Nanobody substitutions against a SiaC family protein

The target is a SiaC family regulatory phosphoprotein domain-containing protein from Flammeovirgaceae, possibly just one domain of it. The site combines a helical face with the N-terminal strand and nearby loops.

Target sequence: MEKLFIKKKEFVPEVNFDPTKGLLEISGQSYHEYTAEFFEPLFVWVSKYLETSGLNVTLNYKMTYFNTASSKSFFKIIEMLQEYQEKGKGDAVVNWYYKKDDEDMLETGEDFISDSGWKNINLIAY

Starting nanobody: QVQLQESGGGLVAAGGSLRLSCAASGNTKDLVVMGWYRQAPGKERELVASILLLGNTYYADSVKGRFTISRDNAKNTVYLAMASLKPEDTAVYYCAAVNIYDLDGGFPLREPYDYWGQGTQVTVSS

Structure prediction before any mutation:
């Protein structure tokens, strides 16, 4: 598989998926009205990667703003990593970054932990 | 290298139906979107309909409810079923496709496409 890079714009995040490092990063803002269209290629890429990878996989979210449709997409990728680890294919971890004073961002990360029941979701203040 | 070949165009009376086909060949494994554009004389080329690999679709407002896009992934073929045709649907229809690694800016259903067919004429008589 090749590295997937999508340059950030005002309403869409930067995407940087490195298959050789097992490092998946999404950062910035995500509030475009066509969120499902933006994320579908990412779901396809991640699904193909996780079928063939035996690496440890790290997913980093460093978001500053997003809409509800984006949060659903973030969670779907988290669930893919959870399944990858639970099926014994490799270790996986999610790092959810939030600014110390951003209570809404922290709450979203806490909701991901609660909704998944997965202990490999880290909340990282910065 | 991807080649796209359209078929199914022609002359039809207003209210009639046509079905366009587009077969993709060559290095097709990473195509994430296929779709149809059209260009009427003196007008800019416009997106008509597109479909992602997992079945998510887009339709221009002018064709919603009348046109249906579908995809046969095993044959790398996309179809456009056109019903209730109007004289304003008269145009050259082009098949187009995007490779996932060529996504710059993140919206496959709305970005300029990388691969184009030669076009097929659709003429709707009043």
């Amino acid at each position: 598989m090749e590295k997937l890079f999508i340059k950030k714009k005002e309403f869409v995040p930067e995407v940087n998926f490195d298959p050789t490092k097992g490092l998946l990063e999404i950062s910035g803002q995500s509030y475009h009205e066509y969120t499902a269209e933006f994320f579908e290629p990412l779901f396809v890429w991640v699904s193909k990667y996780l079928e063939t990878s035996g690496l440890n996989v790290t997913l980093n979210y460093k978001m500053t703003y997003f809409n509800t449709a984006s949060s659903k997409s973030f969670f779907k990728i988290i669930e893919m990593l959870q399944e990858y680890q639970e099926k014994g294919k490799g270790d996986a971890v999610v790092n959810w970054y939030y600014k110390k004073d951003d209570e809404d961002m922290l709450e979203t990360g806490e909701d991901f932990i609660s909704d998944s029941g997965w202990k490999n979701i880290n909340l990282i203040a910065y | 290298q991807v080649q796209l070949q359209e078929s199914g165009g022609g002359l039809v009376a207003a209210g009639g139906s046509l079905r366009l086909s587009c077969a993709a060949s060559g290095n097709t494994k990473d195509l994430v979107v296929m779709g149809w554009y059209r260009q009427a004389p003196g007008k800019e080329r416009e997106l008509v309909a597109s479909i992602l690999l997992l079945g998510n679709t887009y339709y221009a407002d002018s064709v919603k409810g009348r046109f249906t896009i579908s995809r046969d992934n095993a044959k790398n073929t996309v179809y456009l079923a056109m019903a209730s045709l109007k004289p304003e649907d008269t145009a050259v229809y082009y098949c187009a496709a995007v490779n996932i690694y060529d996504l710059d800016g993140g919206f496959p259903l709305r970005e300029p496409y990388d691969y184009w067919g030669q076009g097929t004429q659709v003429t709707v008589s009043s």

All structures and outcomes here are computed predictions, untested at the bench. Numbering runs sequentially along each chain, without an antibody scheme. Each variant is built on and compared with the template, the best design so far. Substituted residues belong to the nanobody, and the partners they touch belong to the target.

1. Problem: Leu54 in CDR2 touches target Val44 and Glu40, bonding to the latter through the backbone. In CDR3, Phe107 lies against Val12, His32, Tyr34, Glu37 and Phe38, and Leu109 makes a backbone hydrogen bond to Glu37. What does L54Y/F107T/L109H do? Solution: Predicted affinity is about the same, and the template stays. Tyr54 keeps only Val44, Thr107 loses Val12 and Tyr34, and His109 hydrogen-bonds to Glu37. Nanobody Asp30 comes near the like-charged target Glu2. The lost contacts may matter little, or be offset.

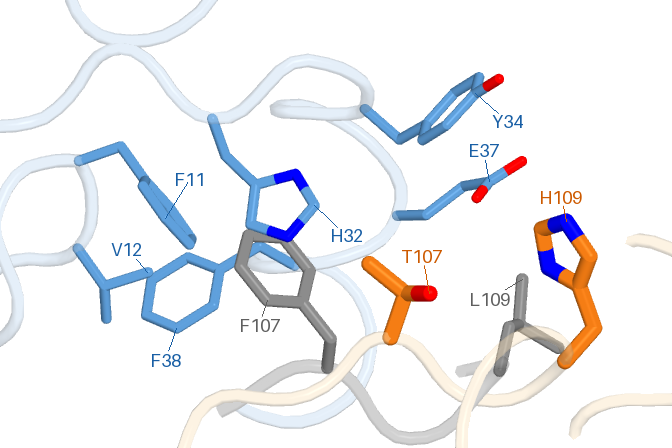
F107T/L109H near target Tyr34, Glu37 and Phe38, with old side chains gray, new ones orange and target residues blue. Here and below, any dashes link polar atoms that lie close in one sampled model; the text goes by what most predictions agree on, which may be fewer bonds.

2. Problem: Tyr101 in CDR3 hydrogen-bonds to the Glu2 backbone and rests against Lys3 and Trp45, while Gly106 grazes Ile6 and Phe38. How does Y101H/G106S fare? Solution: Predicted affinity is much lower, with no reliable placement on the target. Histidine may lack tyrosine's reach, or serine may restrict a turn that needs glycine.

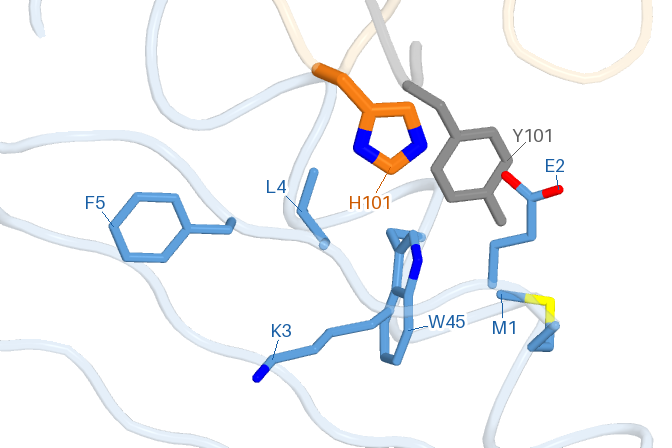
Y101H beside target Glu2, Lys3 and Trp45.

3. Problem: Ile100 in CDR3 meets Leu4, Pro41 and Trp45, and Gly106 lies at the edge of contact. What follows from I100N/G106F? Solution: The variant has far lower predicted affinity and no dependable pose. An amide suits that hydrophobic patch poorly, and phenylalanine may crowd the loop; either could be responsible.

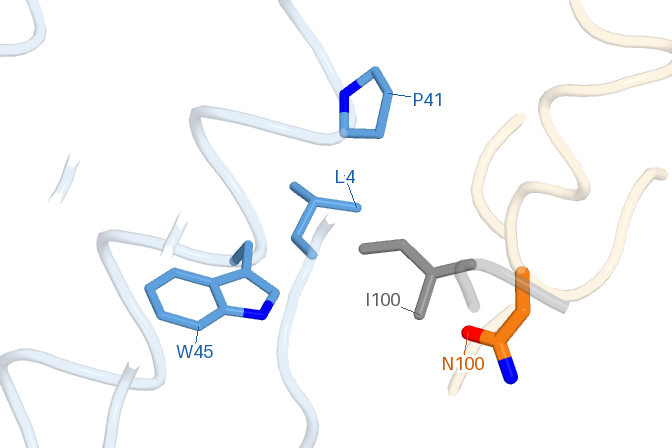
I100N with target Leu4, Pro41 and Trp45.

4. Problem: Leu52 in CDR2 touches Glu37 and Glu40. Phe107 covers the patch around Tyr34, and Arg110 in CDR3 touches Tyr34 and forms a salt bridge with Glu37. What about L52M/F107N/R110D? Solution: Predicted affinity is higher, and this becomes the template. Met52 additionally reaches Pro41, Asn107 touches only Tyr34, and Asp110 has no lasting partner. Nanobody Lys29 gains a backbone hydrogen bond to target Lys48, and nanobody Asp104 a salt bridge with target Lys9. Flexible methionine and a resettled CDR3 may outweigh the losses, though no substitution is isolated.

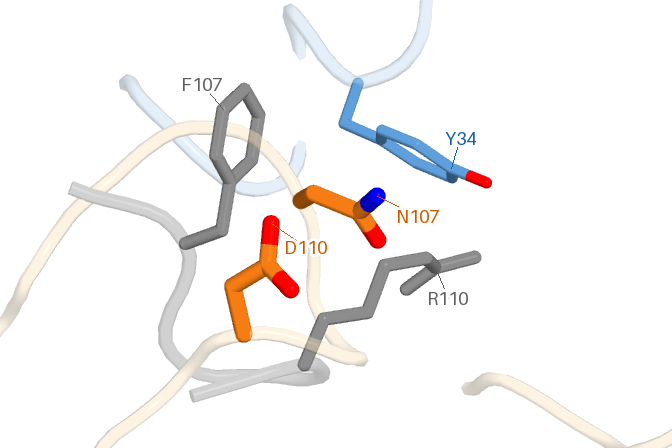
F107N/R110D near target Tyr34, with the earlier nanobody overlaid on the variant's pose.

5. Problem: Met52 spans Glu37, Glu40 and Pro41, while Asp104 in CDR3 holds Lys9 by a salt bridge and a backbone hydrogen bond. What is the effect of M52N/D104E? Solution: Predicted affinity drops sharply, and the pose is uncertain. Asparagine lacks methionine's nonpolar reach, and glutamate, although still acidic, may be too long for the Lys9 geometry.

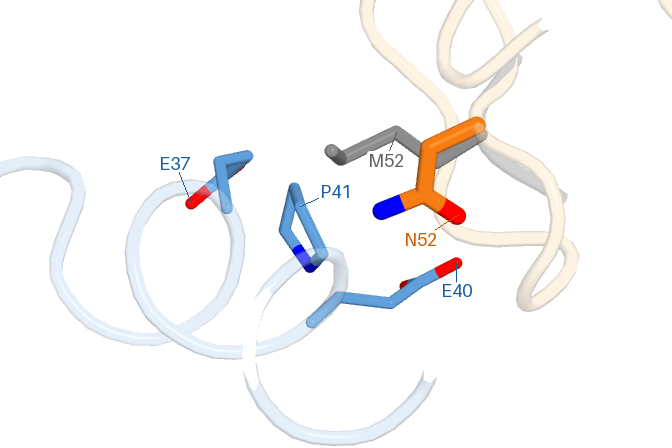
M52N overlaid on the template's pose, near target Glu37, Glu40 and Pro41.

6. Problem: Leu54 contacts Glu40 and Val44, and Gly106 now brushes His32, Tyr34 and Phe38. How does L54I/G106S compare? Solution: Much lower affinity is predicted. Ile54 still touches Glu40 but loses the backbone bond and Val44. Ser106 meets Lys9 and makes a backbone hydrogen bond to His32, while target Tyr34 trades nanobody Asn107 for Leu109. Variant 1 tolerates losing the Glu40 bond, so the lost Val44 contact or a shifted CDR3 is a likelier cause.

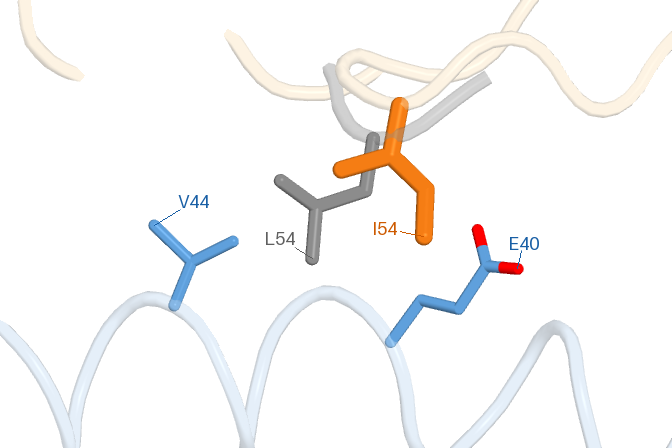
L54I beside target Glu40 and Val44.

7. Problem: Leu54 and its CDR2 neighbor Asn56 hydrogen-bond to Glu40, and Tyr101 lies along Glu2, Lys3, Leu4 and Trp45. What happens with L54F/N56S/Y101L? Solution: Predicted affinity is far lower, and no trustworthy complex emerges. Since position 54 accepts tyrosine in variant 1, suspicion falls more on serine's short reach or the loss of the Tyr101 ring and hydroxyl.

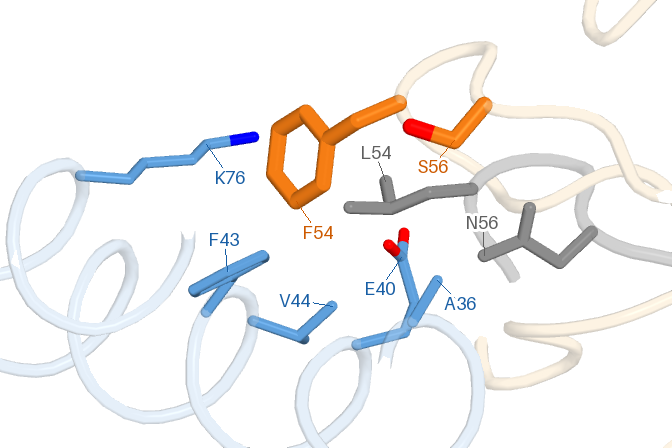
L54F/N56S near target Ala36, Glu40 and Val44.

8. Problem: Leu53 in CDR2 and Leu54 each touch Val44 and make a backbone hydrogen bond to Glu40, while Tyr101 sits by Lys3 and Trp45. Where does L53F/L54R/Y101K lead? Solution: It leads to much lower predicted affinity, without a credible pose. Charged side chains replace largely nonpolar ones at 54 and 101, plausibly a poor match for Val44 and Trp45. Bulk at 53 could also contribute.

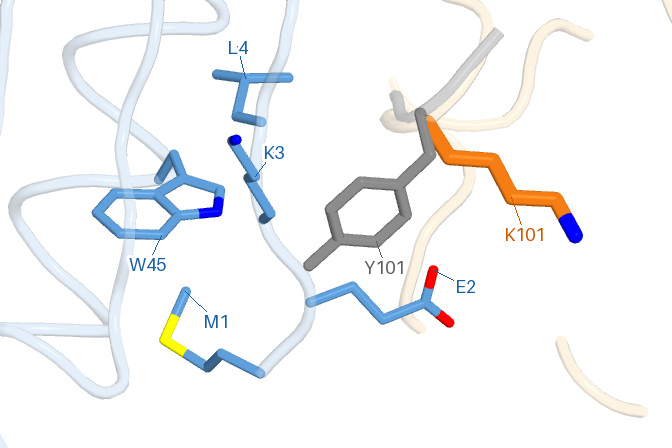
Y101K overlaid on the template's pose, near target Glu2, Lys3 and Trp45.

9. Problem: Met52 lies against Glu37, Glu40 and Pro41, and Asn107 against Tyr34. What does M52E/N107L bring? Solution: Predicted affinity falls steeply, and the placement is unreliable. Repulsion between Glu52 and the target glutamates is the likeliest reason, although Leu107 cannot be cleared.

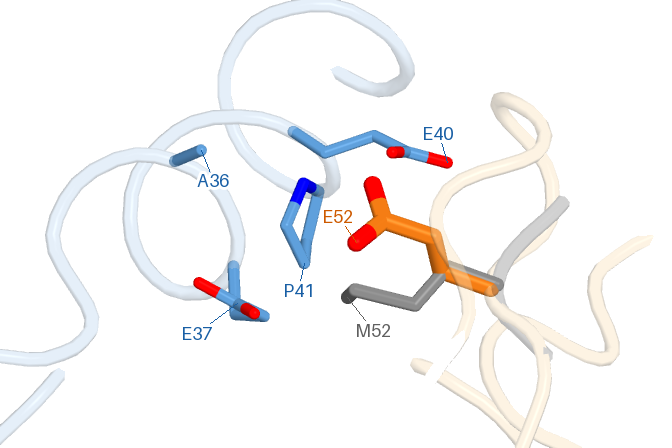
M52E overlaid on the template's pose, near target Glu37, Glu40 and Pro41.

10. Problem: Met52 and Asn56 both contact Glu40, and Asp104 pairs with Lys9. How does M52N/N56R/D104Y perform? Solution: Far lower affinity is predicted, with no settled pose. Arginine could complement Glu40, but tyrosine removes the charge facing Lys9, and asparagine probably gives up the reach to Pro41.

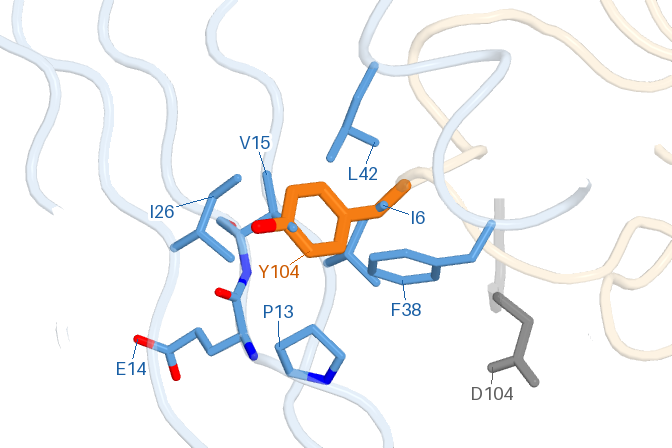
D104Y overlaid on the template's pose, near target Ile6, Phe38 and Leu42.

11. Problem: Met52 reaches Pro41, Asn56 bonds to Glu40, and Ile100 touches Pro41 and Trp45. What comes of M52N/N56R/I100L? Solution: Predicted affinity is again much lower and the pose doubtful. Asp104 is intact here, which points toward Asn52, shared with variants 5 and 10. Leucine's different branching or Arg56 could also play a part.

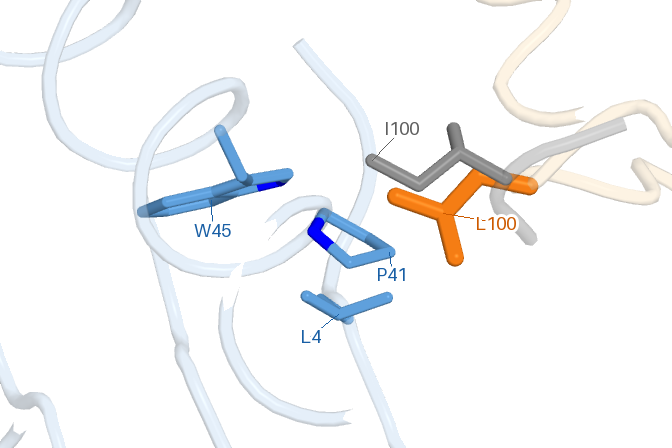
I100L overlaid on the template's pose, near target Leu4, Pro41 and Trp45.

12. Problem: Asn56 hydrogen-bonds to Glu40, while Asp110 has no stable partner. What does N56R/D110R change? Solution: Predicted affinity is much higher, and the variant becomes the template. Arg56 forms a salt bridge with Glu40 and lies against Glu37, which nanobody Asn107 now touches too. The restored Arg110 makes no lasting contact. A long cation suits this acidic face, so Arg56 is the more visible explanation, though reversing the charge at 110 may help from a distance. Its companions therefore probably account for variants 10 and 11.

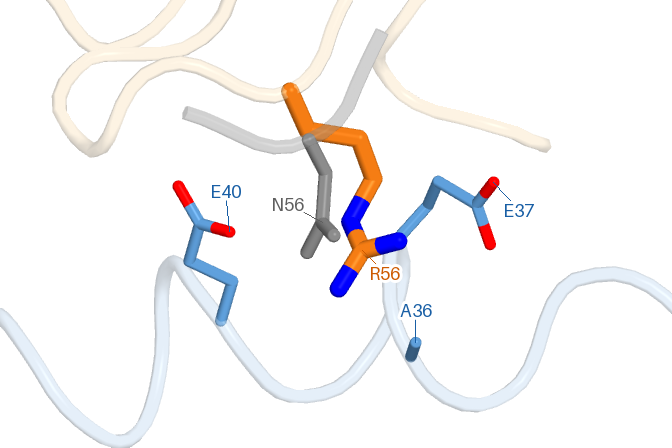
N56R beside target Ala36, Glu37 and Glu40.

13. Problem: Ile100 sits against Leu4, Pro41 and Trp45, and Asp104 still pairs with Lys9. What is the result of I100L/D104M? Solution: The prediction is for far lower affinity, with no convincing placement. Methionine cannot form the salt bridge, and leucine may fit the patch less well than isoleucine.

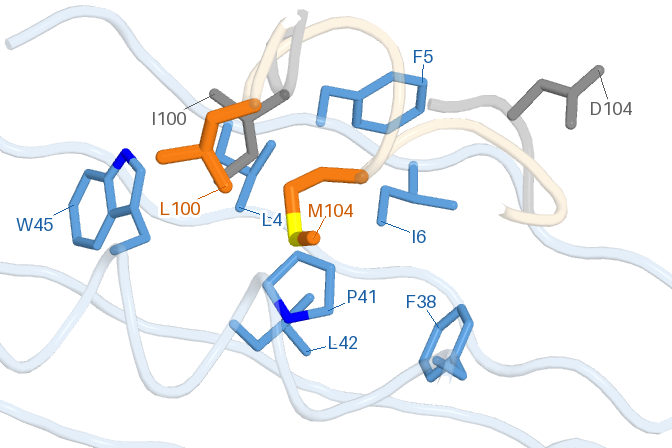
I100L/D104M overlaid on the template's pose, near target Leu4, Ile6, Pro41 and Trp45.

14. Problem: Asp104 bonds to Lys9, and Leu109 leans on Glu37. How does D104F/L109F turn out? Solution: Predicted affinity is much lower, and the complex is poorly defined. Position 109 accepts a histidine ring in variant 1, so losing the small acid at 104 seems the stronger explanation.

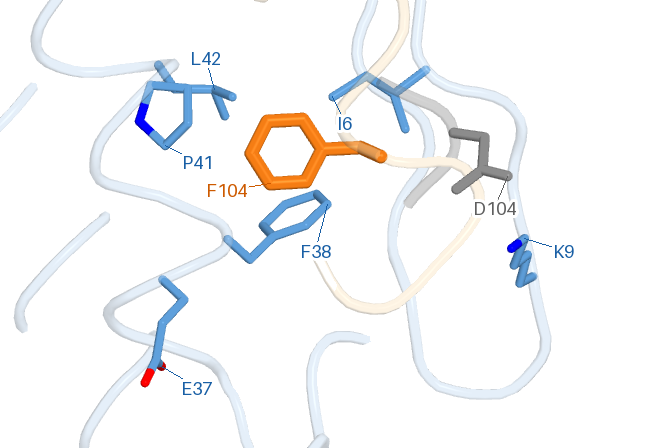
D104F overlaid on the template's pose, near target Ile6, Lys9 and Phe38.

15. Problem: Ile100 occupies the patch by Trp45, and Gly105 in CDR3 makes a backbone hydrogen bond to Tyr34. What does I100Y/G105Y do? Solution: Predicted affinity ends up far lower, with no reliable pose. A large ring may overfill the patch or distort the glycine turn, and these effects cannot be separated.

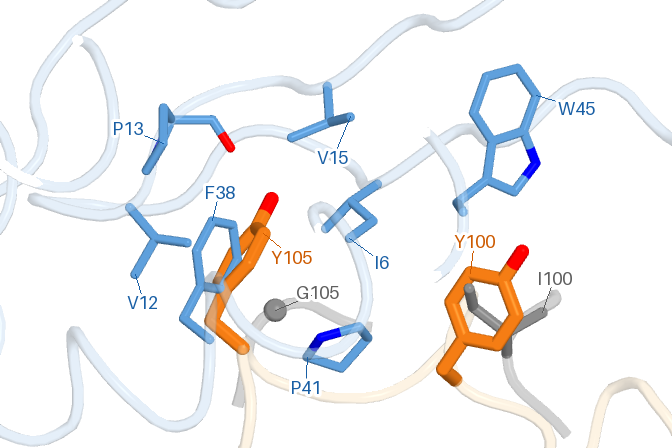
I100Y/G105Y overlaid on the template's pose, near target Phe38, Pro41 and Trp45.

The best design is variant 12, which differs from the start by L52M/N56R/F107N. Its predicted affinity is much higher than the start's, and its interface is modelled with confidence.

Final nanobody: QVQLQESGGGLVAAGGSLRLSCAASGNTKDLVVMGWYRQAPGKERELVASIMLLGRTYYADSVKGRFTISRDNAKNTVYLAMASLKPEDTAVYYCAAVNIYDLDGGNPLREPYDYWGQGTQVTVSS

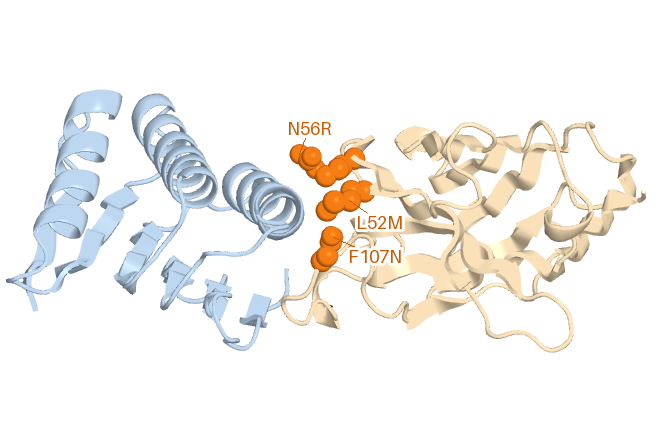
The whole final complex, with the target pale blue, the nanobody pale orange and side chains that differ from the start as orange spheres.

On the target's helical face, the predictions favor nanobody Arg56 opposite Glu40, flexible Met52 reaching Pro41, and Leu53 and Leu54 against Val44. In CDR3, they favor Ile100 and Tyr101 against target Leu4 and Trp45, Leu103 on Pro41, and a short acid at 104 facing Lys9. Nanobody Asp30 adds a salt bridge with target Lys48. Position 107 does not need an aromatic ring, nor does 110 need a direct contact.

The predictions argue against asparagine or an acid at 52, against replacing Ile100, Tyr101 or Asp104, and against adding side chains to Gly105 or Gly106. Because every variant combines substitutions, each of these preferences remains an inference.